# Editing a minibinder against a Bacillaceae PD(D/E)XK endonuclease domain-containing protein

The target was a PD(D/E)XK endonuclease domain-containing protein from Bacillaceae.

Target sequence: MNRYNQFDAVKKVCEILKDCGFEVARVSNPNAESDITITFNDKKANVLVRHLEKDHAYKNSPRTYKIYKVEAFDTYEERNNGLKSIDFVIGYNFNDDCFACIPINEYKDKRSTVIHEKEDTRHEYYNSFIALEEFI

Starting binder, the first template: MNIEEIERIVKNAKNMSAEEFEKALLEIIRYYVDKGDEEEALHYYNKLFVEAKKKGVDVEKIKEVLYLIR

The two are predicted to dock like this:
Amino acid sequence: MNRYNQFDAVKKVCEILKDCGFEVARVSNPNAESDITITFNDKKANVLVRHLEKDHAYKNSPRTYKIYKVEAFDTYEERNNGLKSIDFVIGYNFNDDCFACIPINEYKDKRSTVIHEKEDTRHEYYNSFIALEEFI
Amino acid sequence: MNIEEIERIVKNAKNMSAEEFEKALLEIIRYYVDKGDEEEALHYYNKLFVEAKKKGVDVEKIKEVLYLIR
């Protein structure tokens, strides 16, 4: 199966975060803008969970590593609201069992962000919570 | 350092002193960096990072080693 629903992605991301020692809560309000909240001490981060998708342009790339994208917002209005209320976007890929943790500022001028597996574009966010270090 | 030691450290991390934990974490990261295994180095850094922050461990030396493979 090459796809999974949003609910499964939220569950998996919560499991990964808990296994790494984070305190997490799923946001149960269907009207809420975030999917989970991460807490460390008195700090809270609002997290949007999405799919980490293989970029279709990958087939034409001369690169030997995988290229992904995370489409966080359907519209620019949603992005604008997200910029005010979301701290991180976490994308998960069920087929490759990998994730990306992306600061919301990467979406300041776009709705979708490209992540490279090994080097170049935003690879520091691949399979890494290094972006969360300044938060906790 | 070997895989069995690494898994023991992960399981016992909460019970280690900050000094013991810092040394162990650095050794784990160095082990995988020396093998050129970026994914496993990041995996264990992620897995132990919250405990490092709880213990007050300064991870900057560890990040310097980690960033050599990024």

All structures and binding outcomes below were computed by a prediction model, not measured.

## 1. E39Q

With E39Q, in the binder's third helix, the design was predicted to bind more tightly and became the template. E39 had sat near the target's E117, another negative charge. Neutral Q39 instead hydrogen-bonded to target N127, while binder F49 lost contact with target F22. Relief from repulsion and the new bond may both have helped.

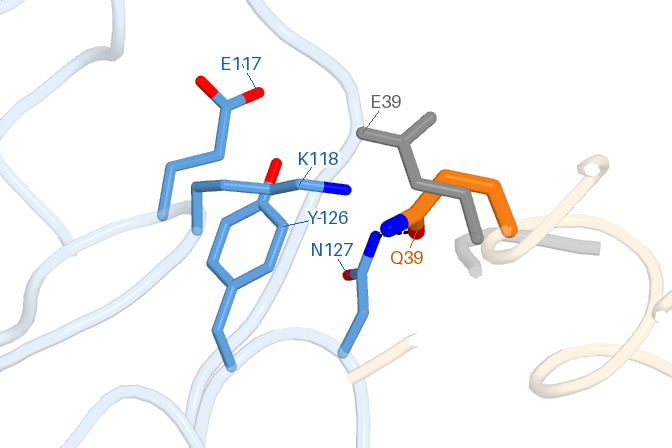
E39Q, with the old side chain in gray, the new one in orange, and target E117, K118, Y126 and N127 in blue. Here and below, any dashes link polar atoms that lie close in one sampled model; the text goes by what most predictions agree on, which may be fewer bonds.

## 2. F49Y

F49Y, further along the third helix, came out far behind the template in the prediction. F49 had rested against target E133 and I136, whereas the variant could not be placed reliably on the target. Tyrosine adds only a hydroxyl, so this spot may tolerate extra length or polarity poorly.

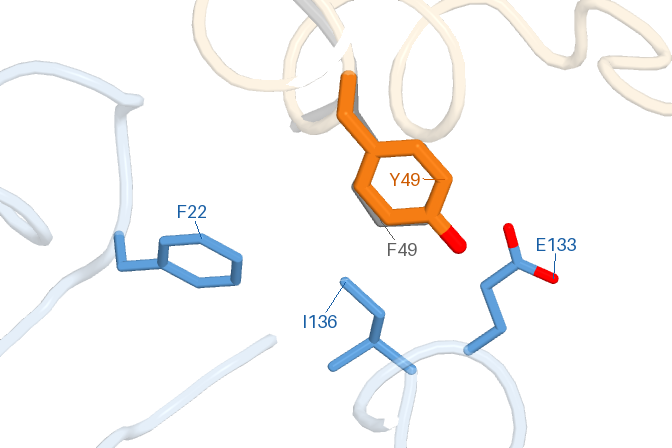
F49Y beside target F22, E133 and I136.

## 3. V50S

The neighboring edit, V50S, gave a design predicted to bind more weakly. V50 had covered target G21 and F22, and with serine the binding arrangement became uncertain. A small polar side chain probably makes a poor substitute for valine's methyl groups on this patch.

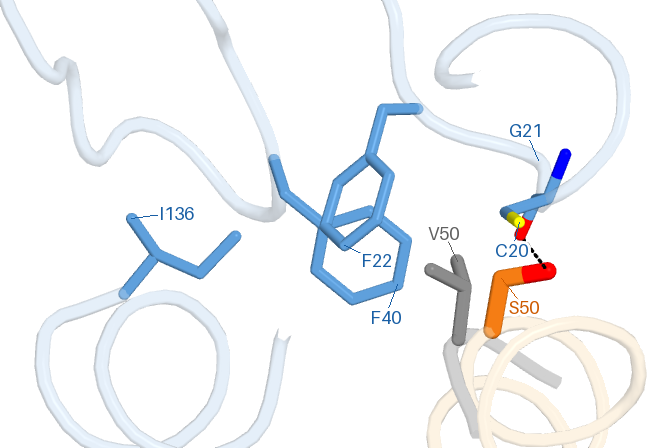
V50S near target G21, F22 and F40.

## 4. K47E

Reversing a charge in the third helix with K47E made predicted binding much weaker. K47 had formed a salt bridge with target D19. No dependable complex emerged for the variant, but glutamate would be expected to turn that attraction into repulsion.

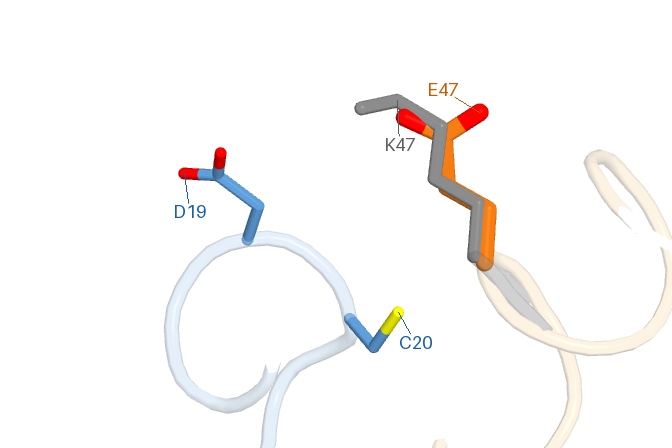
K47E with target D19 and C20.

## 5. N46K

N46K, in the middle of the third helix, fell far behind in the prediction. N46 had hydrogen-bonded to the backbone of target N127 and lain against target F129. The variant's position was unresolved. Asparagine's short amide can both donate and accept hydrogen bonds, a fit to exposed backbone that a long, charged lysine probably could not reproduce.

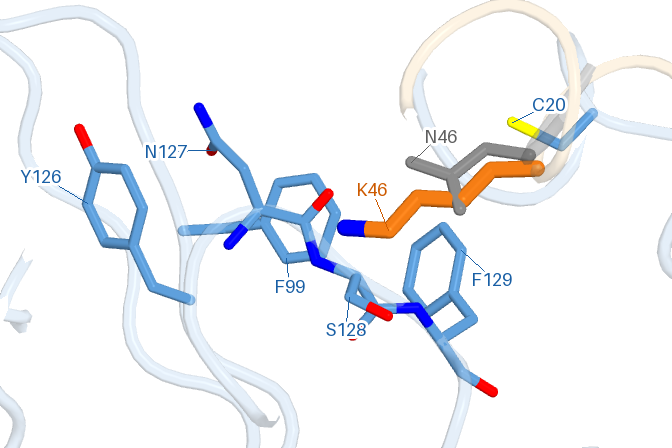
N46K, laid onto the earlier design's pose, with target N127, S128 and F129.

## 6. R70P

At the binder's last residue, R70P weakened predicted binding. R70 had hydrogen-bonded to the target backbone at H123, E124 and Y126, and leaned on E124. Proline has no side-chain donors and restricts its own backbone. Either could have mattered, but the modelled complex was too uncertain to say.

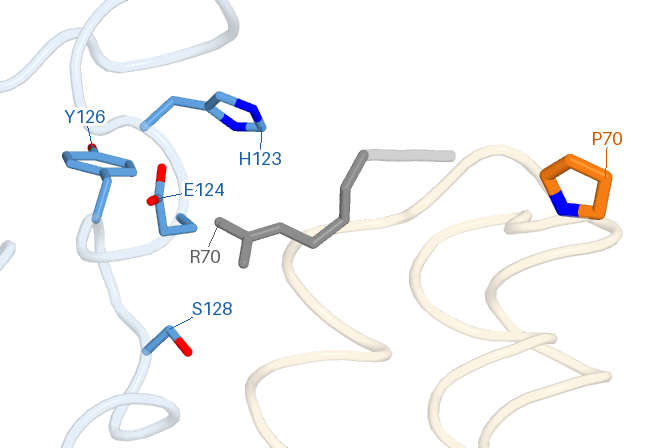
R70P, superimposed on the earlier design's pose, with target H123, E124 and Y126.

## 7. V50H

The design carrying V50H in the third helix was predicted to bind much more weakly. Valine's fit against target G21 and F22 gave way to a complex with no clear arrangement. Since both the smaller serine and the larger histidine lost ground, the site seemed to prefer a compact, nonpolar side chain.

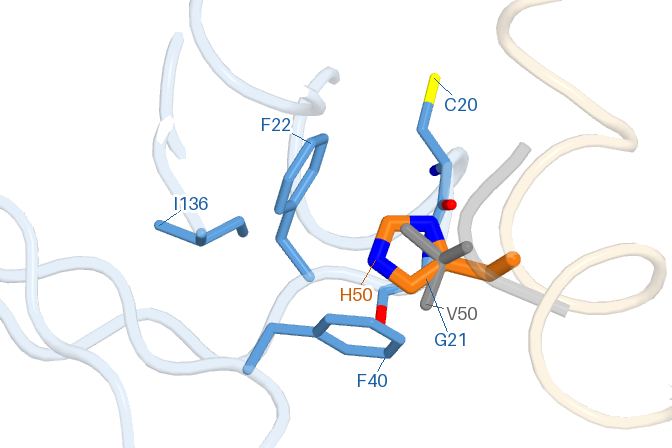
V50H beside target G21, F22 and F40.

## 8. R70L

R70L, at the binder's end, came out about level in the prediction, and the template kept arginine. Leucine gave up the backbone hydrogen bonds and only grazed target H123 and I130. Elsewhere, binder E38 gained a hydrogen bond to target H123, and binder Y67 settled against target I130. These gains may have offset the loss.

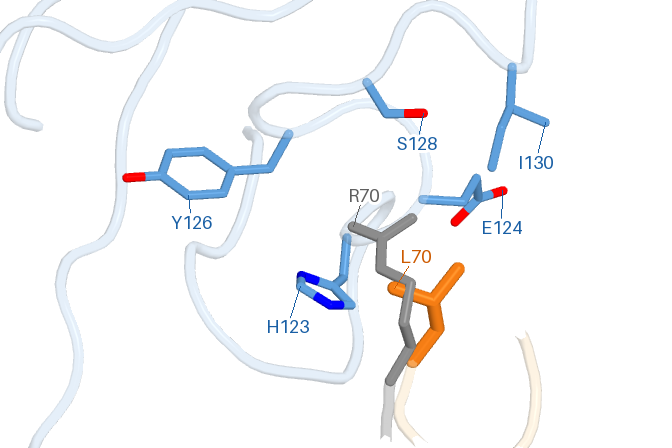
R70L with target H123, E124, Y126 and I130.

## 9. R70Y

An aromatic ring at the same position, R70Y, left the design behind the template in the prediction. Y70 lay against target H123 but made none of arginine's bonds to the target backbone. The extra contacts seen elsewhere with leucine did not appear, which may explain the difference between those two edits.

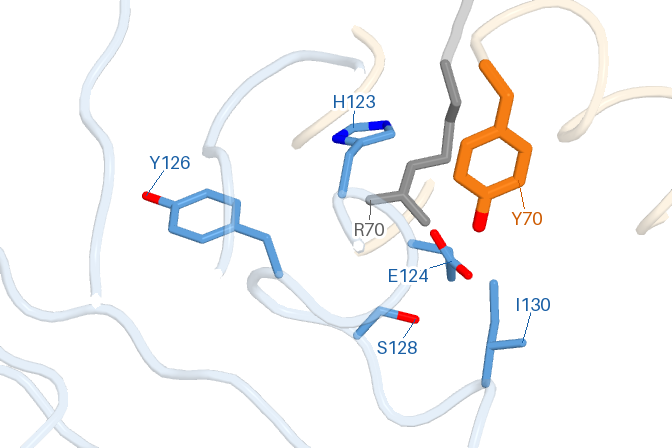
R70Y near target H123, E124 and Y126.

## 10. N46Y

Back in the third helix, N46Y was predicted to weaken binding. The edit removed the amide that had bonded to the backbone of target N127 and nestled against target F129, and the binder found no convincing placement. As with lysine, a longer side chain probably did not suit this close approach to the target's main chain.

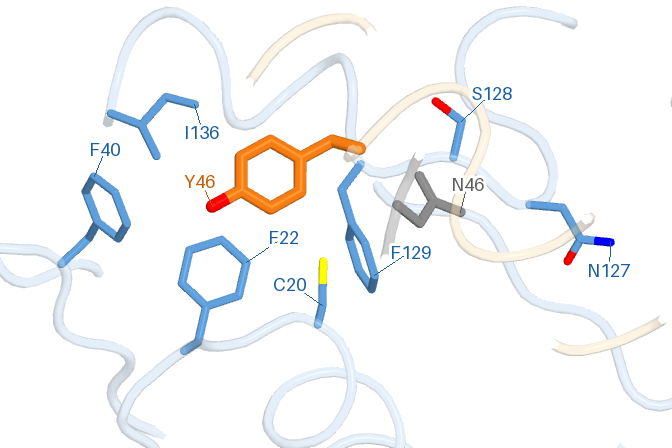
N46Y among target F22, N127, S128 and F129.

## 11. G36K

G36K, in the loop before the third helix, came out ahead in the prediction and joined E39Q in the template. Neither glycine nor lysine made a lasting contact with the target, so direct contacts did not explain the gain.

Elsewhere, binder V50 reached target F40 and binder K63 gained a salt bridge with target E134. Binder F49 and K53 stopped packing against target I136, and binder R70 lost its bond to the backbone of target Y126. Replacing a flexible glycine may have shifted how the binder sat.

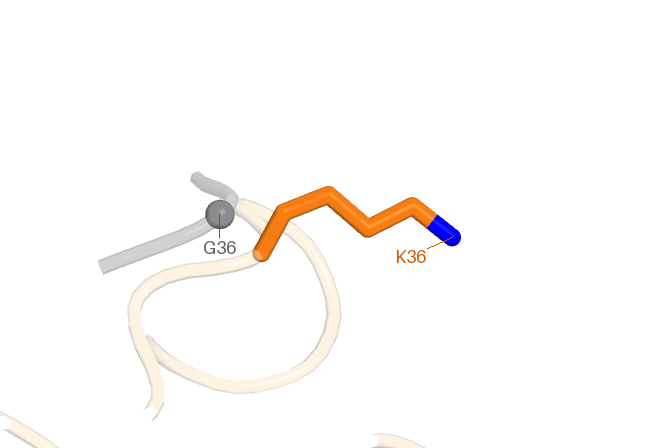
G36K, with no target residue close enough to be drawn.

## 12. F49L

With F49L in the third helix, the design was predicted to bind much more tightly, and the edit was carried forward. In the outgoing template, F49 had packed only against target E133. L49 kept that contact and also reached the rings of target F22 and F129.

Nearby, binder K53 moved its hydrogen bond from the backbone of target I136 to that of E133 and lay against both residues. The smaller, branched leucine probably fitted this hydrophobic patch better than a flat ring, showing how a smaller side chain can touch more of a target.

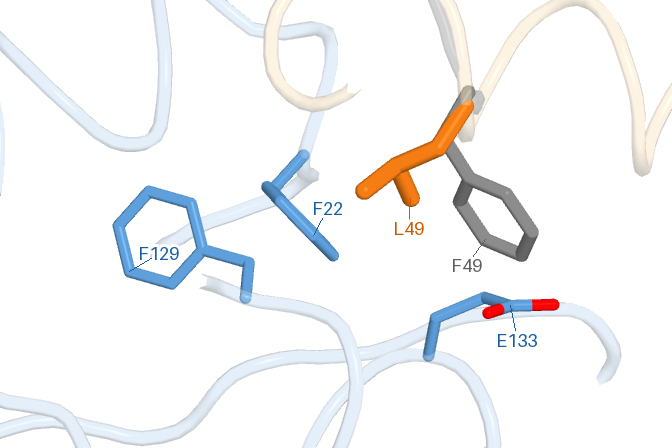
F49L with target F22, F129 and E133.

## 13. L66R

L66R, in the fourth helix, dropped far behind the new template in the prediction. L66 had brushed target I130, while R66 held no consistent contact. Binder K53 traded its bond to the backbone of target E133 for a salt bridge with that residue, and binder K63 lost its bridge to target E134. So large a loss at so light a contact suggested an indirect effect, perhaps on the packing of the binder's own helices.

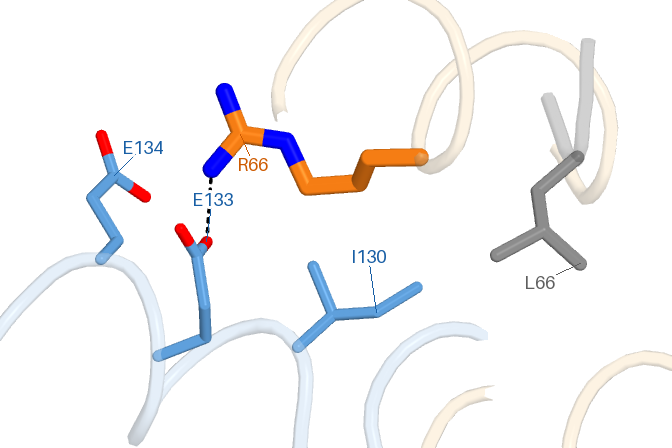
L66R, with the old binder laid onto the new pose, near target I130, E133 and E134.

## 14. K47Y

Predicted binding was much weaker after K47Y in the third helix. Tyrosine still touched target D19 but could not replace lysine's salt bridge. Among other shifts, binder L49 left target F22 for I136, binder K53 lost its hold on target F40 and the E133 backbone, and binder E60 approached the like-charged target E133. Together with K47E, this pointed to a need for positive charge here.

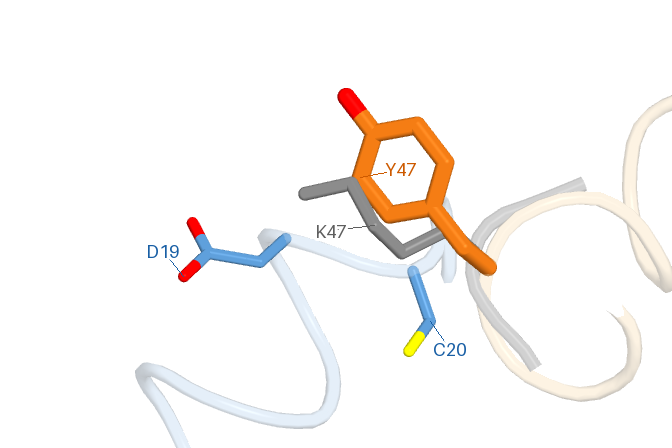
K47Y beside target D19 and C20.

## 15. K54R

K54R, near the end of the third helix, left predicted binding essentially unchanged and was not kept. K54 had rested on target F40, whereas R54 only skimmed target G21 and F40. Both side chains are long and positive, and the exact packing here seemed to matter little.

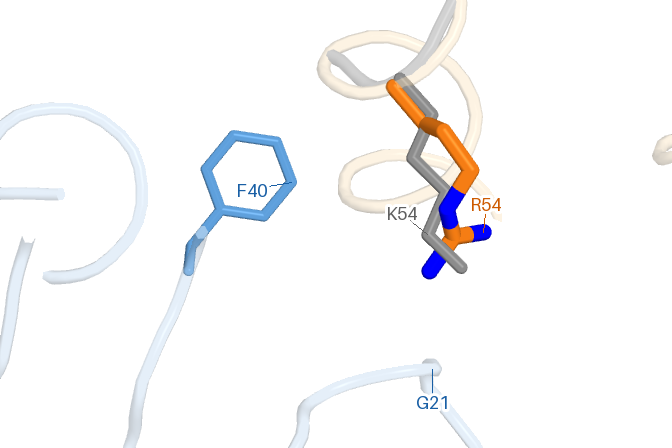
K54R near target G21 and F40.

## 16. L49Y

The design with L49Y in the third helix came out far behind in the prediction. Y49 touched target E133 and hydrogen-bonded to its backbone, but lacked leucine's contacts with target F22 and F129. Binder Y45 and K53 also lost their hydrogen bonds to target E133, and K53 no longer lay against it. The new bond apparently could not repay the lost packing and the disturbance to its neighbors.

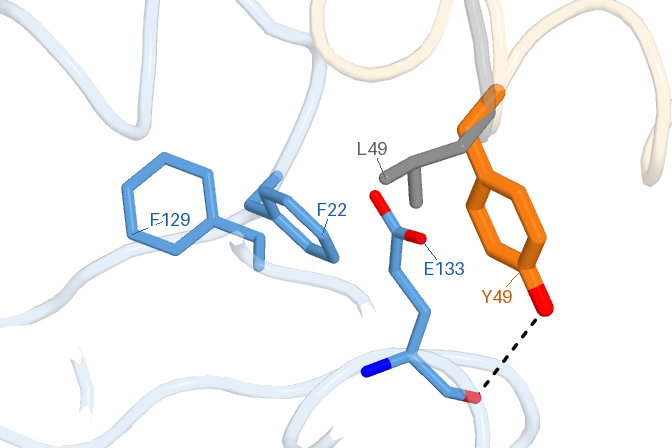
L49Y with target F22, F129 and E133.

## 17. N46G

Removing a third-helix side chain with N46G gave a design predicted to bind much more weakly. In the template, N46 had bonded to the backbone of target N127 and F129 and pressed against F129. The variant had no trustworthy placement. Glycine cannot supply those side-chain bonds and also tends to destabilize helices. With lysine and tyrosine behind too, asparagine's particular geometry seemed important.

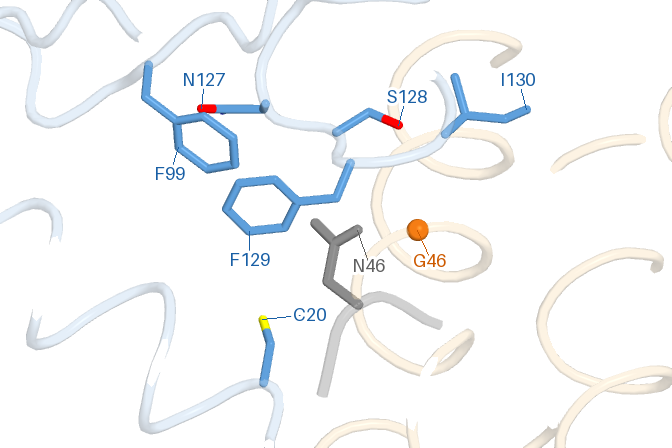
N46G beside target N127, S128 and F129.

## 18. L42I

L42I, earlier in the third helix, roughly tied with the template in the prediction, so leucine stayed. L42 had made only glancing contact with target Y126, N127, S128 and I130. I42 sat more firmly on S128 and I130, and binder E38 came to rest against target H123. Closer packing alone brought no clear benefit, and either hydrophobic isomer appeared to serve.

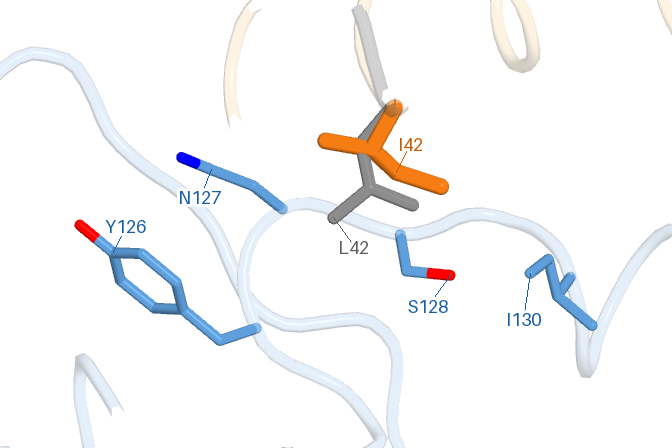
L42I with target Y126, N127, S128 and I130.

## 19. L49K

L49K, in the third helix, made predicted binding far weaker. L49 had fitted against target F22, F129 and E133, while the lysine variant had no well-defined position on the target. Although E133 offered an opposite charge, burying a charged group beside two phenylalanines was probably too costly.

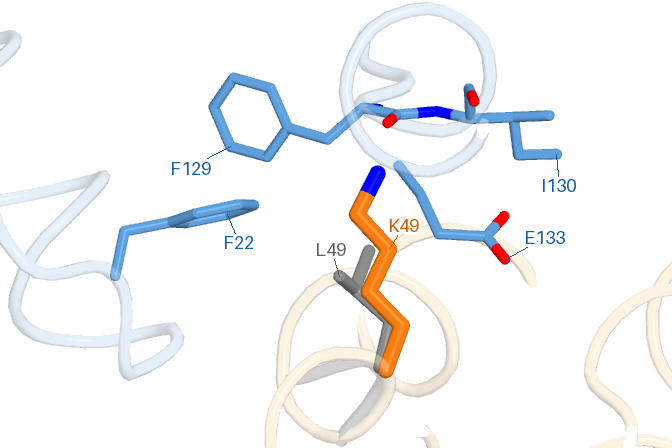
L49K, laid onto the earlier design's pose, with target F22, F129 and E133.

## The final design and what the target wants

The best design was design 12, carrying G36K, E39Q and F49L. It was predicted to bind much more tightly than the starting binder, and its interface was modelled with confidence.

Final sequence: MNIEEIERIVKNAKNMSAEEFEKALLEIIRYYVDKKDEQEALHYYNKLLVEAKKKGVDVEKIKEVLYLIR

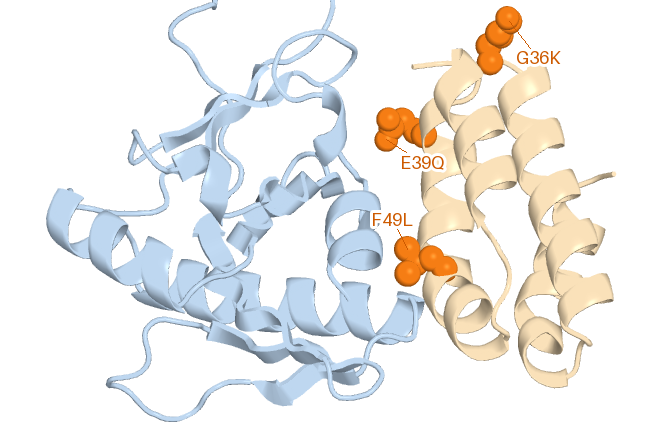
The final complex, with the target in pale blue, the binder in pale orange, and the side chains from G36K, E39Q and F49L as orange spheres.

The predictions favored an interface carried by the binder's third helix. At its center they preferred modestly sized nonpolar side chains: leucine at 49 against target F22, F129 and E133, and valine at 50 against target G21 and F22. Beside these, they favored asparagine at 46 for the backbone of target N127 and F129, and a positive lysine at 47 for target D19.

Toward the edge, neutral glutamine at binder position 39 was preferred to glutamate near target E117, and lysine at 36 to glycine, for reasons less clear. Binder Y45, K53 and K63 all engaged target E133 in the model, though none was edited. Positions 42 and 54 accepted conservative swaps, and position 70 did about as well with leucine as with arginine.

The predictions disfavored tyrosine or lysine at binder position 49, polar residues at 50, every replacement tried at 46, loss of the positive charge at 47, arginine at 66, and proline or tyrosine at 70.